# Redesigning a nanobody against an Oscillospiraceae protein

An asparagine on one of the target's helices draws hydrogen bonds from three residues of the starting nanobody, and hydrophobic side chains lie beside it. The target is a large polyvalent protein-associated domain-containing protein from an Oscillospiraceae bacterium, possibly a single domain of it.

Target sequence: MTFPKILDGARVLYYTQQDYYGTVRYTTGEIAEYIRYLVICKYEKDAQYYLFGCNAEYEVVSDFPSVSVEQCMLIAENSYERDVSWIAMN

Starting nanobody: QVQLAETGGGLVQPGGARTLSCAASESISRFSIVGWYRQAPGKPRELVAEIFRNGAEIYGDSLKGRFTISRDNAANTVNLQMNNLAPEDTALYYCNALLFDGGEAEEYWGQGTQVTVSS

Predicted structure:
Amino acid sequence: MTFPKILDGARVLYYTQQDYYGTVRYTTGEIAEYIRYLVICKYEKDAQYYLFGCNAEYEVVSDFPSVSVEQCMLIAENSYERDVSWIAMN
Amino acid sequence: QVQLAETGGGLVQPGGARTLSCAASESISRFSIVGWYRQAPGKPRELVAEIFRNGAEIYGDSLKGRFTISRDNAANTVNLQMNNLAPEDTALYYCNALLFDGGEAEEYWGQGTQVTVSS
């Protein structure tokens, strides 16, 4: 299984193994999506980096803009309830 | 509703120092990140410094050493110590916080406090 090199038009720099990192919920509290991957991406023409949460179908279900890969990694480490291990895209 | 309030801005002489403080309406231990951004006229907003729940710190380019972020749990504040200030540090300084709830981030901003370094 090869992780996608492009997500939502952005180049994937780092990704995680599949796990249950977190959830996206409706305002009712009901689970709308499971975050199964964390991904660090960059758009070609954007100065920012993005931390994406993806479901099992590689659909982006959450995002957070960031100034660096380091910031993306620290956000992930401090915001989700699973250990985060990064795999560099090559 | 989370509220963030900045204090400590004002006019300062070149080479001077100033401490900014950010107070939150909730415990600062709930946030994944609390930190500072700044925006000078005609420039994009830029990261100054931030501190993560686990204590890690990130600084904007070339600010580490002059600027120091710290967390004061007793006062429930996040403070920015700024040393050796220069006219290029003149900006509106914003407190920013990320509250992470179950996989979604909620981002909060203060109204900003002006720091003006005379030229």
């Amino acid at each position: 299984m090869t992780f996608p090199k492009i997500l939502d038009g952005a180049r994937v720099l780092y990704y995680t193994q599949q796990d249950y990192y977190g959830t996206v919920r409706y305002t009712t509290g009901e689970i709308a999506e499971y975050i199964r991957y964390l991904v660090i991406c960059k758009y070609e023409k954007d100065a920012q980096y993005y931390l994406f949460g993806c479901n099992a179908e590689y659909e982006v279900v959450s995002d957070f803009p960031s100034v660096s890969v380091e910031q993306c990694m620290l956000i992930a480490e401090n915001s989700y309830e699973r250990d985060v291990s990064w795999i560099a895209m090559n | 509703q989370v509220q963030l309030a900045e204090t400590g801005g004002g006019l300062v002489q070149p080479g001077g120092a100033r401490t900014l403080s950010c107070a939150a309406s909730e415990s600062i231990s709930r946030f994944s990140i609390v930190g500072w951004y700044r925006q000078a006229p005609g420039k994009p907003r830029e990261l100054v410094a931030e501190i993560f729940r686990n204590g890690a710190e990130i600084y904007g380019d070339s600010l580490k050493g002059r600027f120091t972020i710290s967390r004061d749990n007793a006062a429930n504040t996040v403070n920015l110590q700024m040393n050796n200030l220069a006219p290029e540090d003149t900006a509106l300084y914003y407190c920013n916080a990320l509250l992470f709830d179950g996989g979604e981030a909620e981002e909060y901003w203060g109204q900003g406090t002006q720091v003006t370094v005379s030229s």

Every complex described here is a computer model, and every outcome is a prediction, not a measurement. Numbering runs sequentially along each chain, without an antibody scheme. All replacements are in the binder, and each mutant is compared with the working design, the best so far.

## S32N, F100L and E104R

Binder Ser32 hydrogen-bonds to target Ser79 and the Asn78 backbone, while Phe100 lies against target Ser79 and Tyr80. Glu104 touches target Val24 and bonds to the Arg25 backbone. With all three replaced, predicted binding is much weaker. No reliable complex emerges, so the cause is unresolved.

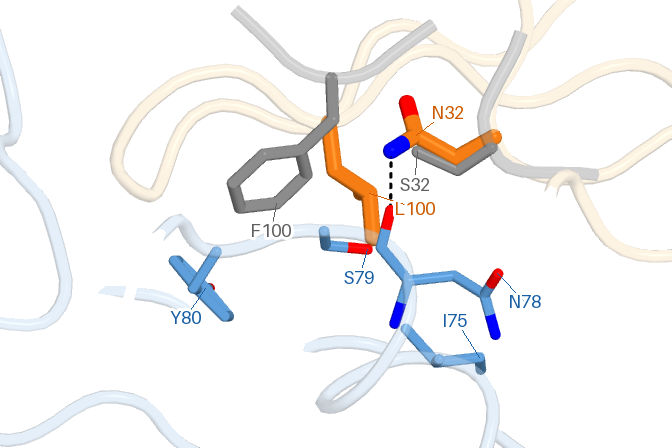
F100L and S32N near target Asn78, Ser79 and Tyr80, with old side chains gray, new ones orange and target residues blue. Dashes in these pictures mark polar contacts in a single prediction; the discussion ignores those that don't recur across predictions.

## F100L

Here only the ring resting on target Ser79 and Tyr80 is replaced. Predicted binding is weaker. Leucine touches target Ile75 and Ser79 but misses Tyr80, and the hydrogen bond to Ser79 from binder Ser32 gives way to one from the Gly102 backbone. Losing the aromatic contact may be costly in this setting.

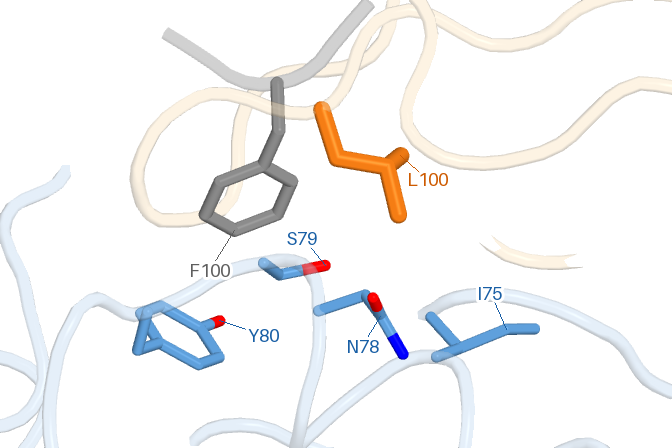
F100L beside target Ile75, Ser79 and Tyr80.

## V34L and G102N

Binder Val34 has no steady target contact, and Gly102 makes a backbone hydrogen bond with target Thr23. The mutant is predicted to bind far more weakly and has no dependable pose. Either the larger side chain at 34 or the loss of glycine's flexibility could disturb the loops.

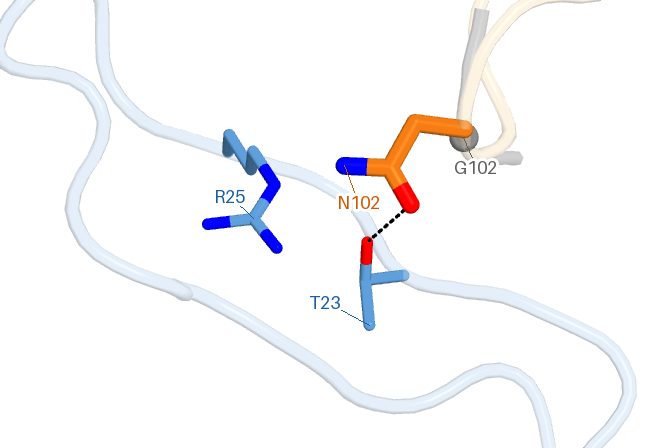
G102N near target Thr23 and Arg25.

## I33Y, G103V and E104I

Binder Ile33 rests on target Ile75, Gly103 only grazes the target, and Glu104 contacts target Val24 and Arg25. Predicted binding becomes much stronger, making this the working design.

Tyr33 keeps the Ile75 contact and Val103 packs against target Val24, while Ile104 finds no steady partner. Binder Tyr37, Arg53 and Leu98 gain contacts with target Gln71, Asn78 and Ile75, respectively, although the Thr23 bond is lost. The binder appears to settle differently against the helix, but no single replacement can be credited.

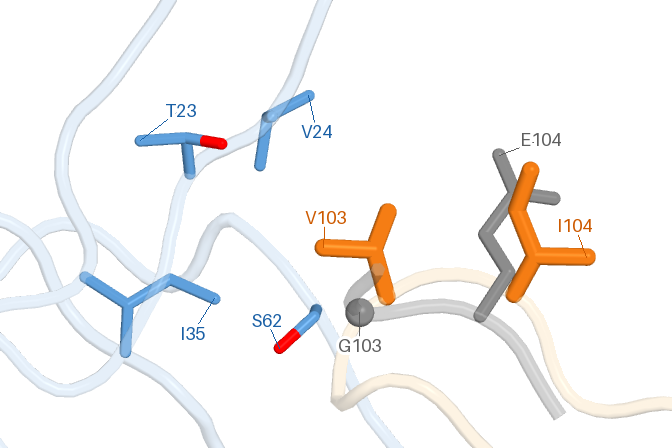
G103V and E104I near target Thr23 and Val24, with the old binder laid onto the new pose.

## A105F

The methyl group of binder Ala105, in CDR3, touches only target Phe64. Phenylalanine gives stronger predicted binding and is carried forward. Its ring reaches target Phe64, Ile75, Ser79 and Tyr80, while binder Phe100 gives up contacts with the first two. The ring probably fills a largely hydrophobic space between strand and helix that alanine leaves open.

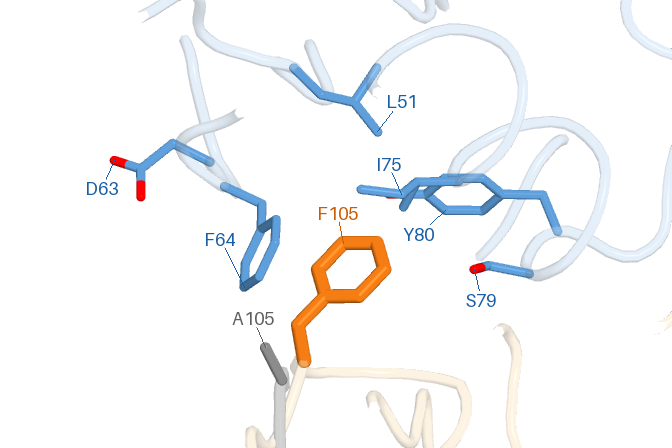
A105F among target Phe64, Ile75, Ser79 and Tyr80.

## F52L, A56G and L98F

Binder Phe52 covers target Leu74, Ile75 and Asn78, Ala56 touches Leu74, and Leu98 meets Phe64 and Ile75. Predicted binding is far weaker, with no trustworthy pose. Thinner packing from CDR2 or crowding at position 98 could be responsible.

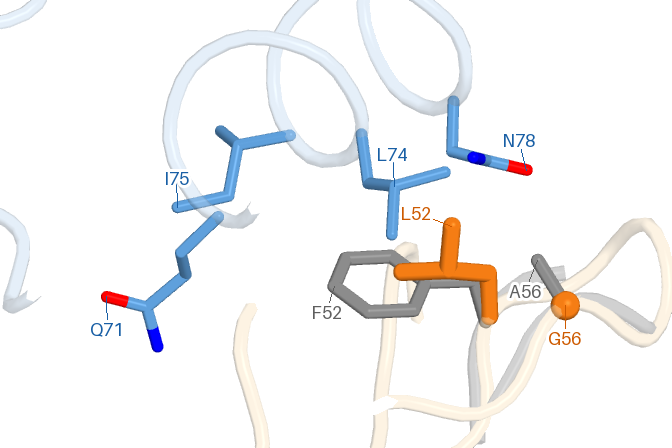
F52L and A56G near target Leu74, Ile75 and Asn78, with the mutant laid onto the earlier pose.

## Y33L

Binder Tyr33, in CDR1, lies against target Ile75. Leucine leaves predicted binding essentially unchanged, so tyrosine stays. Leu33 touches the same residue, suggesting that hydrophobic contact suffices here without a ring or hydroxyl.

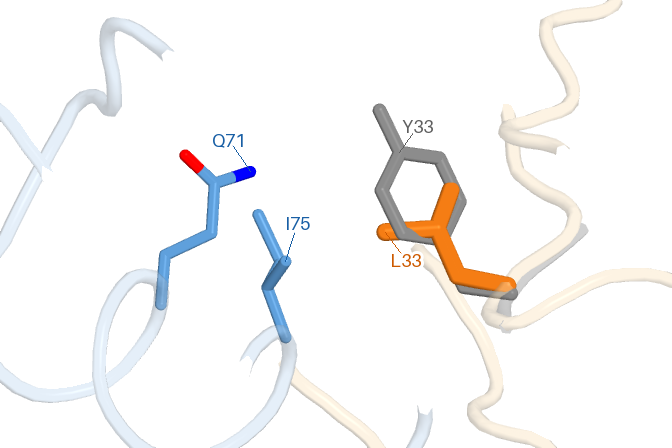
Y33L beside target Gln71 and Ile75.

## F52I and F105W

Binder Phe52 sits on target Leu74, Ile75 and Asn78, and Phe105 spans target Phe64, Ile75, Ser79 and Tyr80. Replacing both makes predicted binding much weaker, and no convincing complex forms. Tryptophan may be too large, but its effect cannot be separated from that of isoleucine.

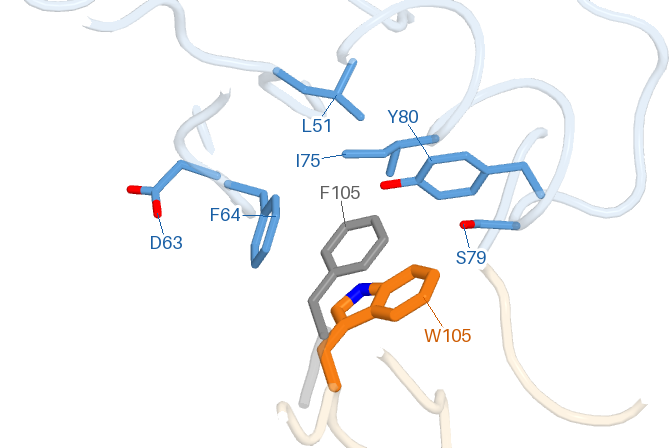
F105W near target Phe64, Ile75 and Tyr80, with the mutant laid onto the earlier pose.

## R53F and A56P

Binder Arg53 packs against target Asn78 and shares two hydrogen bonds with it, while Ala56 touches target Leu74. Much weaker predicted binding follows, without a reliable pose. Phenylalanine's side chain cannot donate a hydrogen bond and proline restricts the backbone, so either might unsettle CDR2.

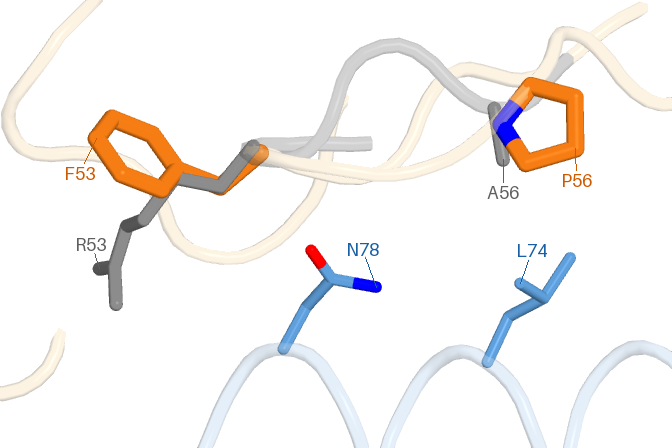
R53F and A56P near target Leu74 and Asn78, with the mutant laid onto the earlier pose.

## F52I

This mutant changes only the binder ring covering target Leu74, Ile75 and Asn78. Predicted binding is far weaker, and the pose is uncertain. Hydrophobicity alone seems insufficient: a short, branched side chain probably cannot cover the helix as a flat ring does. This replacement could by itself account for the result with F105W.

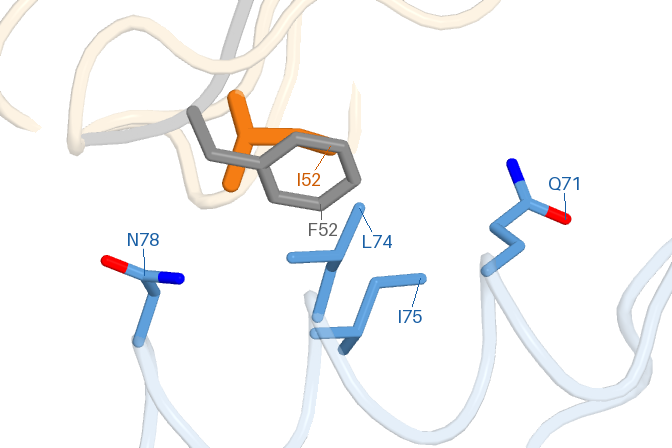
F52I beside target Leu74, Ile75 and Asn78.

## R53W, I58V and E107W

Binder Arg53 bonds to target Asn78, Ile58 touches target Glu70 and Gln71, and Glu107 lies against target Phe64. Together the replacements yield much weaker predicted binding. With no dependable complex, the effects of two bulky rings and a shortened side chain remain entangled.

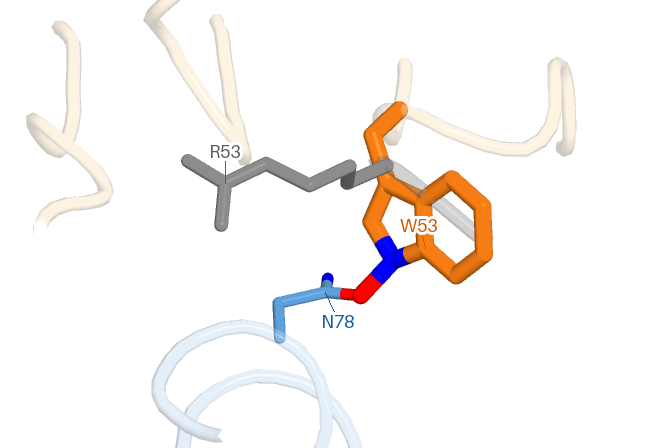
R53W beside target Asn78.

## G102N and V103G

Binder Gly102 only brushes target Thr23, and Val103 now sits loosely by target Thr23, Val24 and Arg25. Predicted binding is stronger, and both replacements enter the working design.

Asn102 packs on target Arg25, and the Gly103 backbone hydrogen-bonds to target Thr23 and Ser62. Binder Asn54 also gains a bond to target Glu77, and Phe105 reaches target Leu51. Moving the glycine one place may let the loop fit the strand more closely. The earlier G102N mutant also had Gly103, so V34L or the different background may explain that contrast.

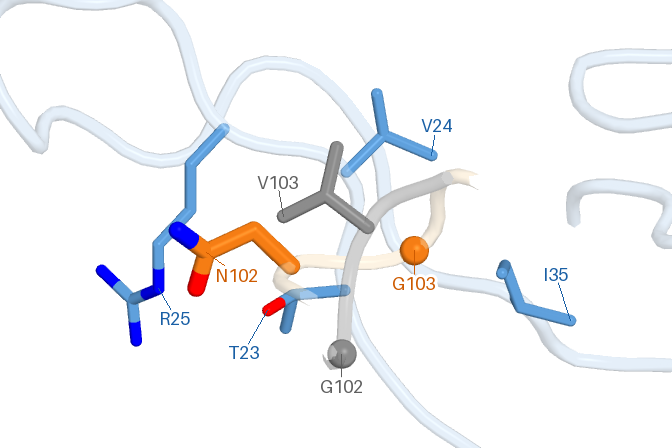
V103G and G102N along target Thr23, Val24 and Arg25.

## S32D, F100E and G103R

Binder Ser32 bonds to target Asn78 and Ser79, Phe100 contacts target Ser79 and Tyr80, and Gly103 bonds to target Thr23 and Ser62. The mutant's predicted binding is much weaker, with no credible pose. Burying new charges at these uncharged contacts is a plausible cause.

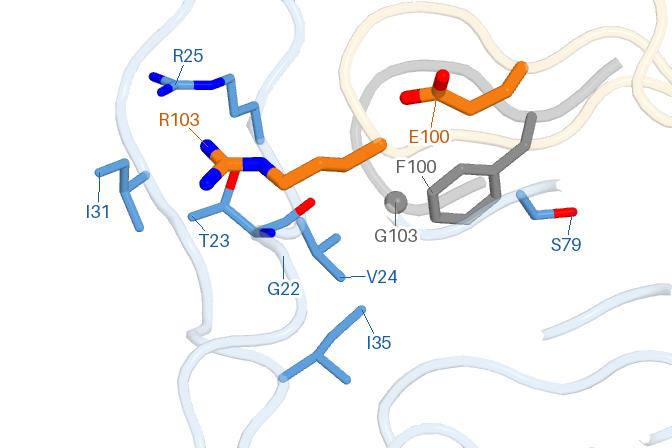
G103R and F100E near target Thr23, Arg25 and Ser79, with the mutant laid onto the earlier pose.

## S32Y, N54S and F105L

Binder Ser32 and Asn54 both hydrogen-bond to target Asn78, and Phe105 occupies the space by target Phe64 and Ile75. Predicted binding turns far weaker, and no pose is well supported. Tyrosine may crowd the helix, or the smaller residues may leave gaps.

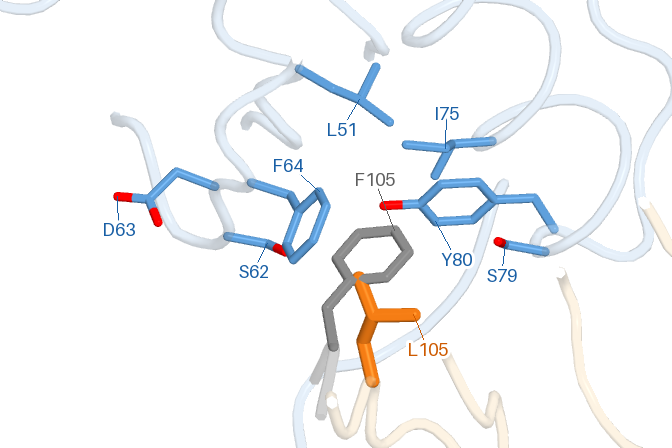
F105L near target Leu51, Phe64 and Ile75, with the mutant laid onto the earlier pose.

## Y33I, F52D and F105G

The binder rings at 33, 52 and 105 all touch target Ile75. Without them, predicted binding is much weaker and the placement unreliable. Aspartate brings charge to a hydrophobic patch and glycine removes a side chain entirely, either of which could be costly.

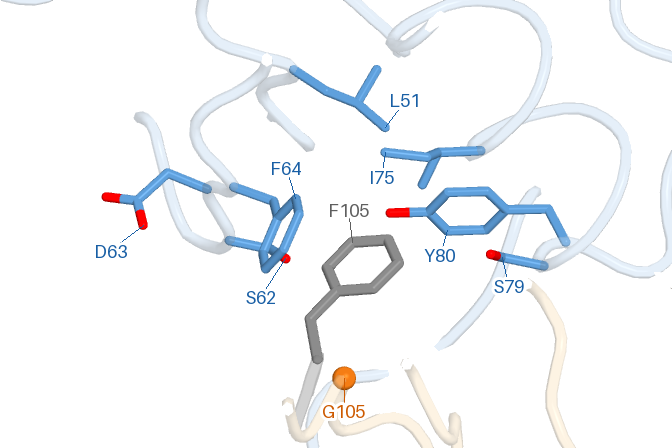
F105G near target Phe64, Ile75 and Tyr80, with the mutant laid onto the earlier pose.

## F52L, R53N and A56R

In CDR2, Phe52 covers target Leu74, Ile75 and Asn78, Arg53 bonds to Asn78, and Ala56 touches Leu74. The result is far weaker predicted binding. Leu52 misses Ile75, Asn53 scarcely reaches Asn78, and Arg56 only skims target Leu74 and Glu77. Binder Tyr37 and Asn54 also lose hydrogen bonds, suggesting a looser hold along the helix.

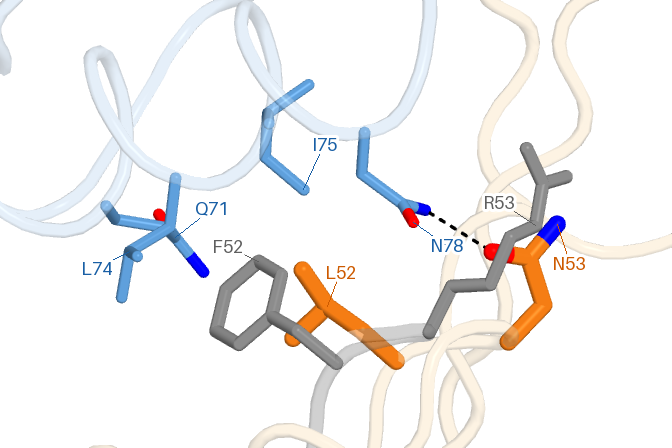
F52L and R53N beside target Leu74, Ile75 and Asn78.

## F52Y, I58L and F100L

Binder Phe52 lies on target Leu74, Ile75 and Asn78, Ile58 on Glu70 and Gln71, and Phe100 on Ser79 and Tyr80. Predicted binding is stronger, and all three replacements are kept.

Tyr52 preserves the ring's contacts, and Leu58 adds target Leu74, though the bonds to target Glu77 and Ser62 disappear. Leu100 retains Tyr80, unlike in the single F100L mutant, perhaps because the loop around it has changed. Which replacement supplies the gain is unresolved.

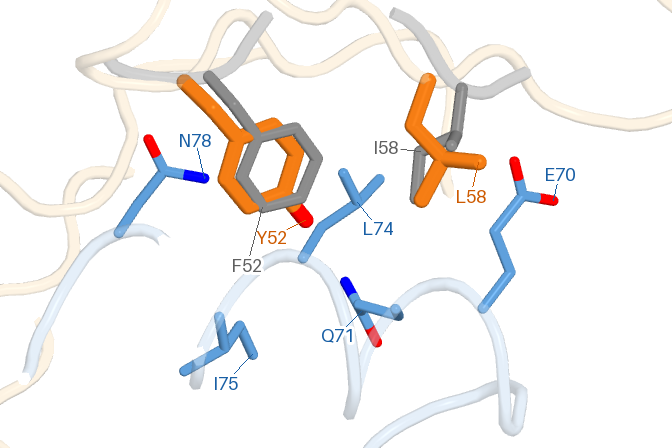
F52Y and I58L along target Glu70, Gln71, Leu74, Ile75 and Asn78.

## What the predictions favor

This last mutant is the best design overall, with a confidently modeled interface and much stronger predicted binding than the starting nanobody.

Final nanobody: QVQLAETGGGLVQPGGARTLSCAASESISRFSYVGWYRQAPGKPRELVAEIYRNGAELYGDSLKGRFTISRDNAANTVNLQMNNLAPEDTALYYCNALLLDNGIFEEYWGQGTQVTVSS

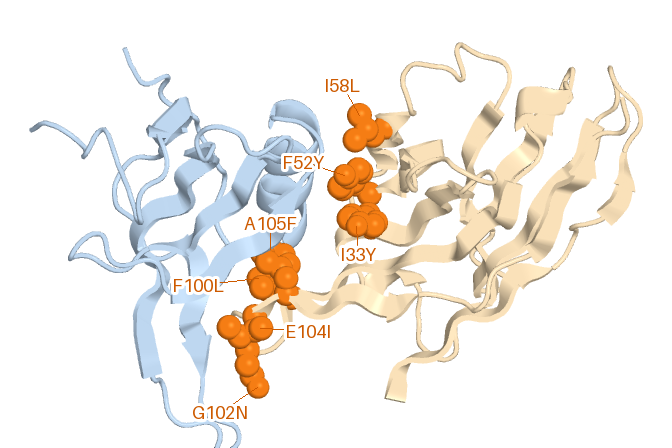
The final complex, with the target pale blue, the binder pale orange and side chains that differ from the start as orange spheres.

The predictions favor two aromatic anchors: phenylalanine or tyrosine at binder position 52, over target Leu74, Ile75 and Asn78, and phenylalanine at 105, among target Leu51, Phe64, Ile75 and Tyr80. Hydrophobic residues at binder positions 33, 58, 98 and 100 surround them. Tyrosine and leucine serve equally at 33, while leucine's value at 100 appears to depend on context.

Polar contacts border this core. Binder Ser32 bonds to target Ser79, Arg53 and Asn54 to Asn78, and Tyr37 and Glu50 to Gln71. Binder Asn102 and Gly103 pair through their backbones with target Arg25 and Thr23.

The clearest replacement to avoid is isoleucine at 52, and every mutant lacking a ring there has much weaker predicted binding. Replacing Ser32, Arg53 or Phe105, or adding charge at the packed contacts, also looks unfavorable, although that evidence comes only from combined replacements.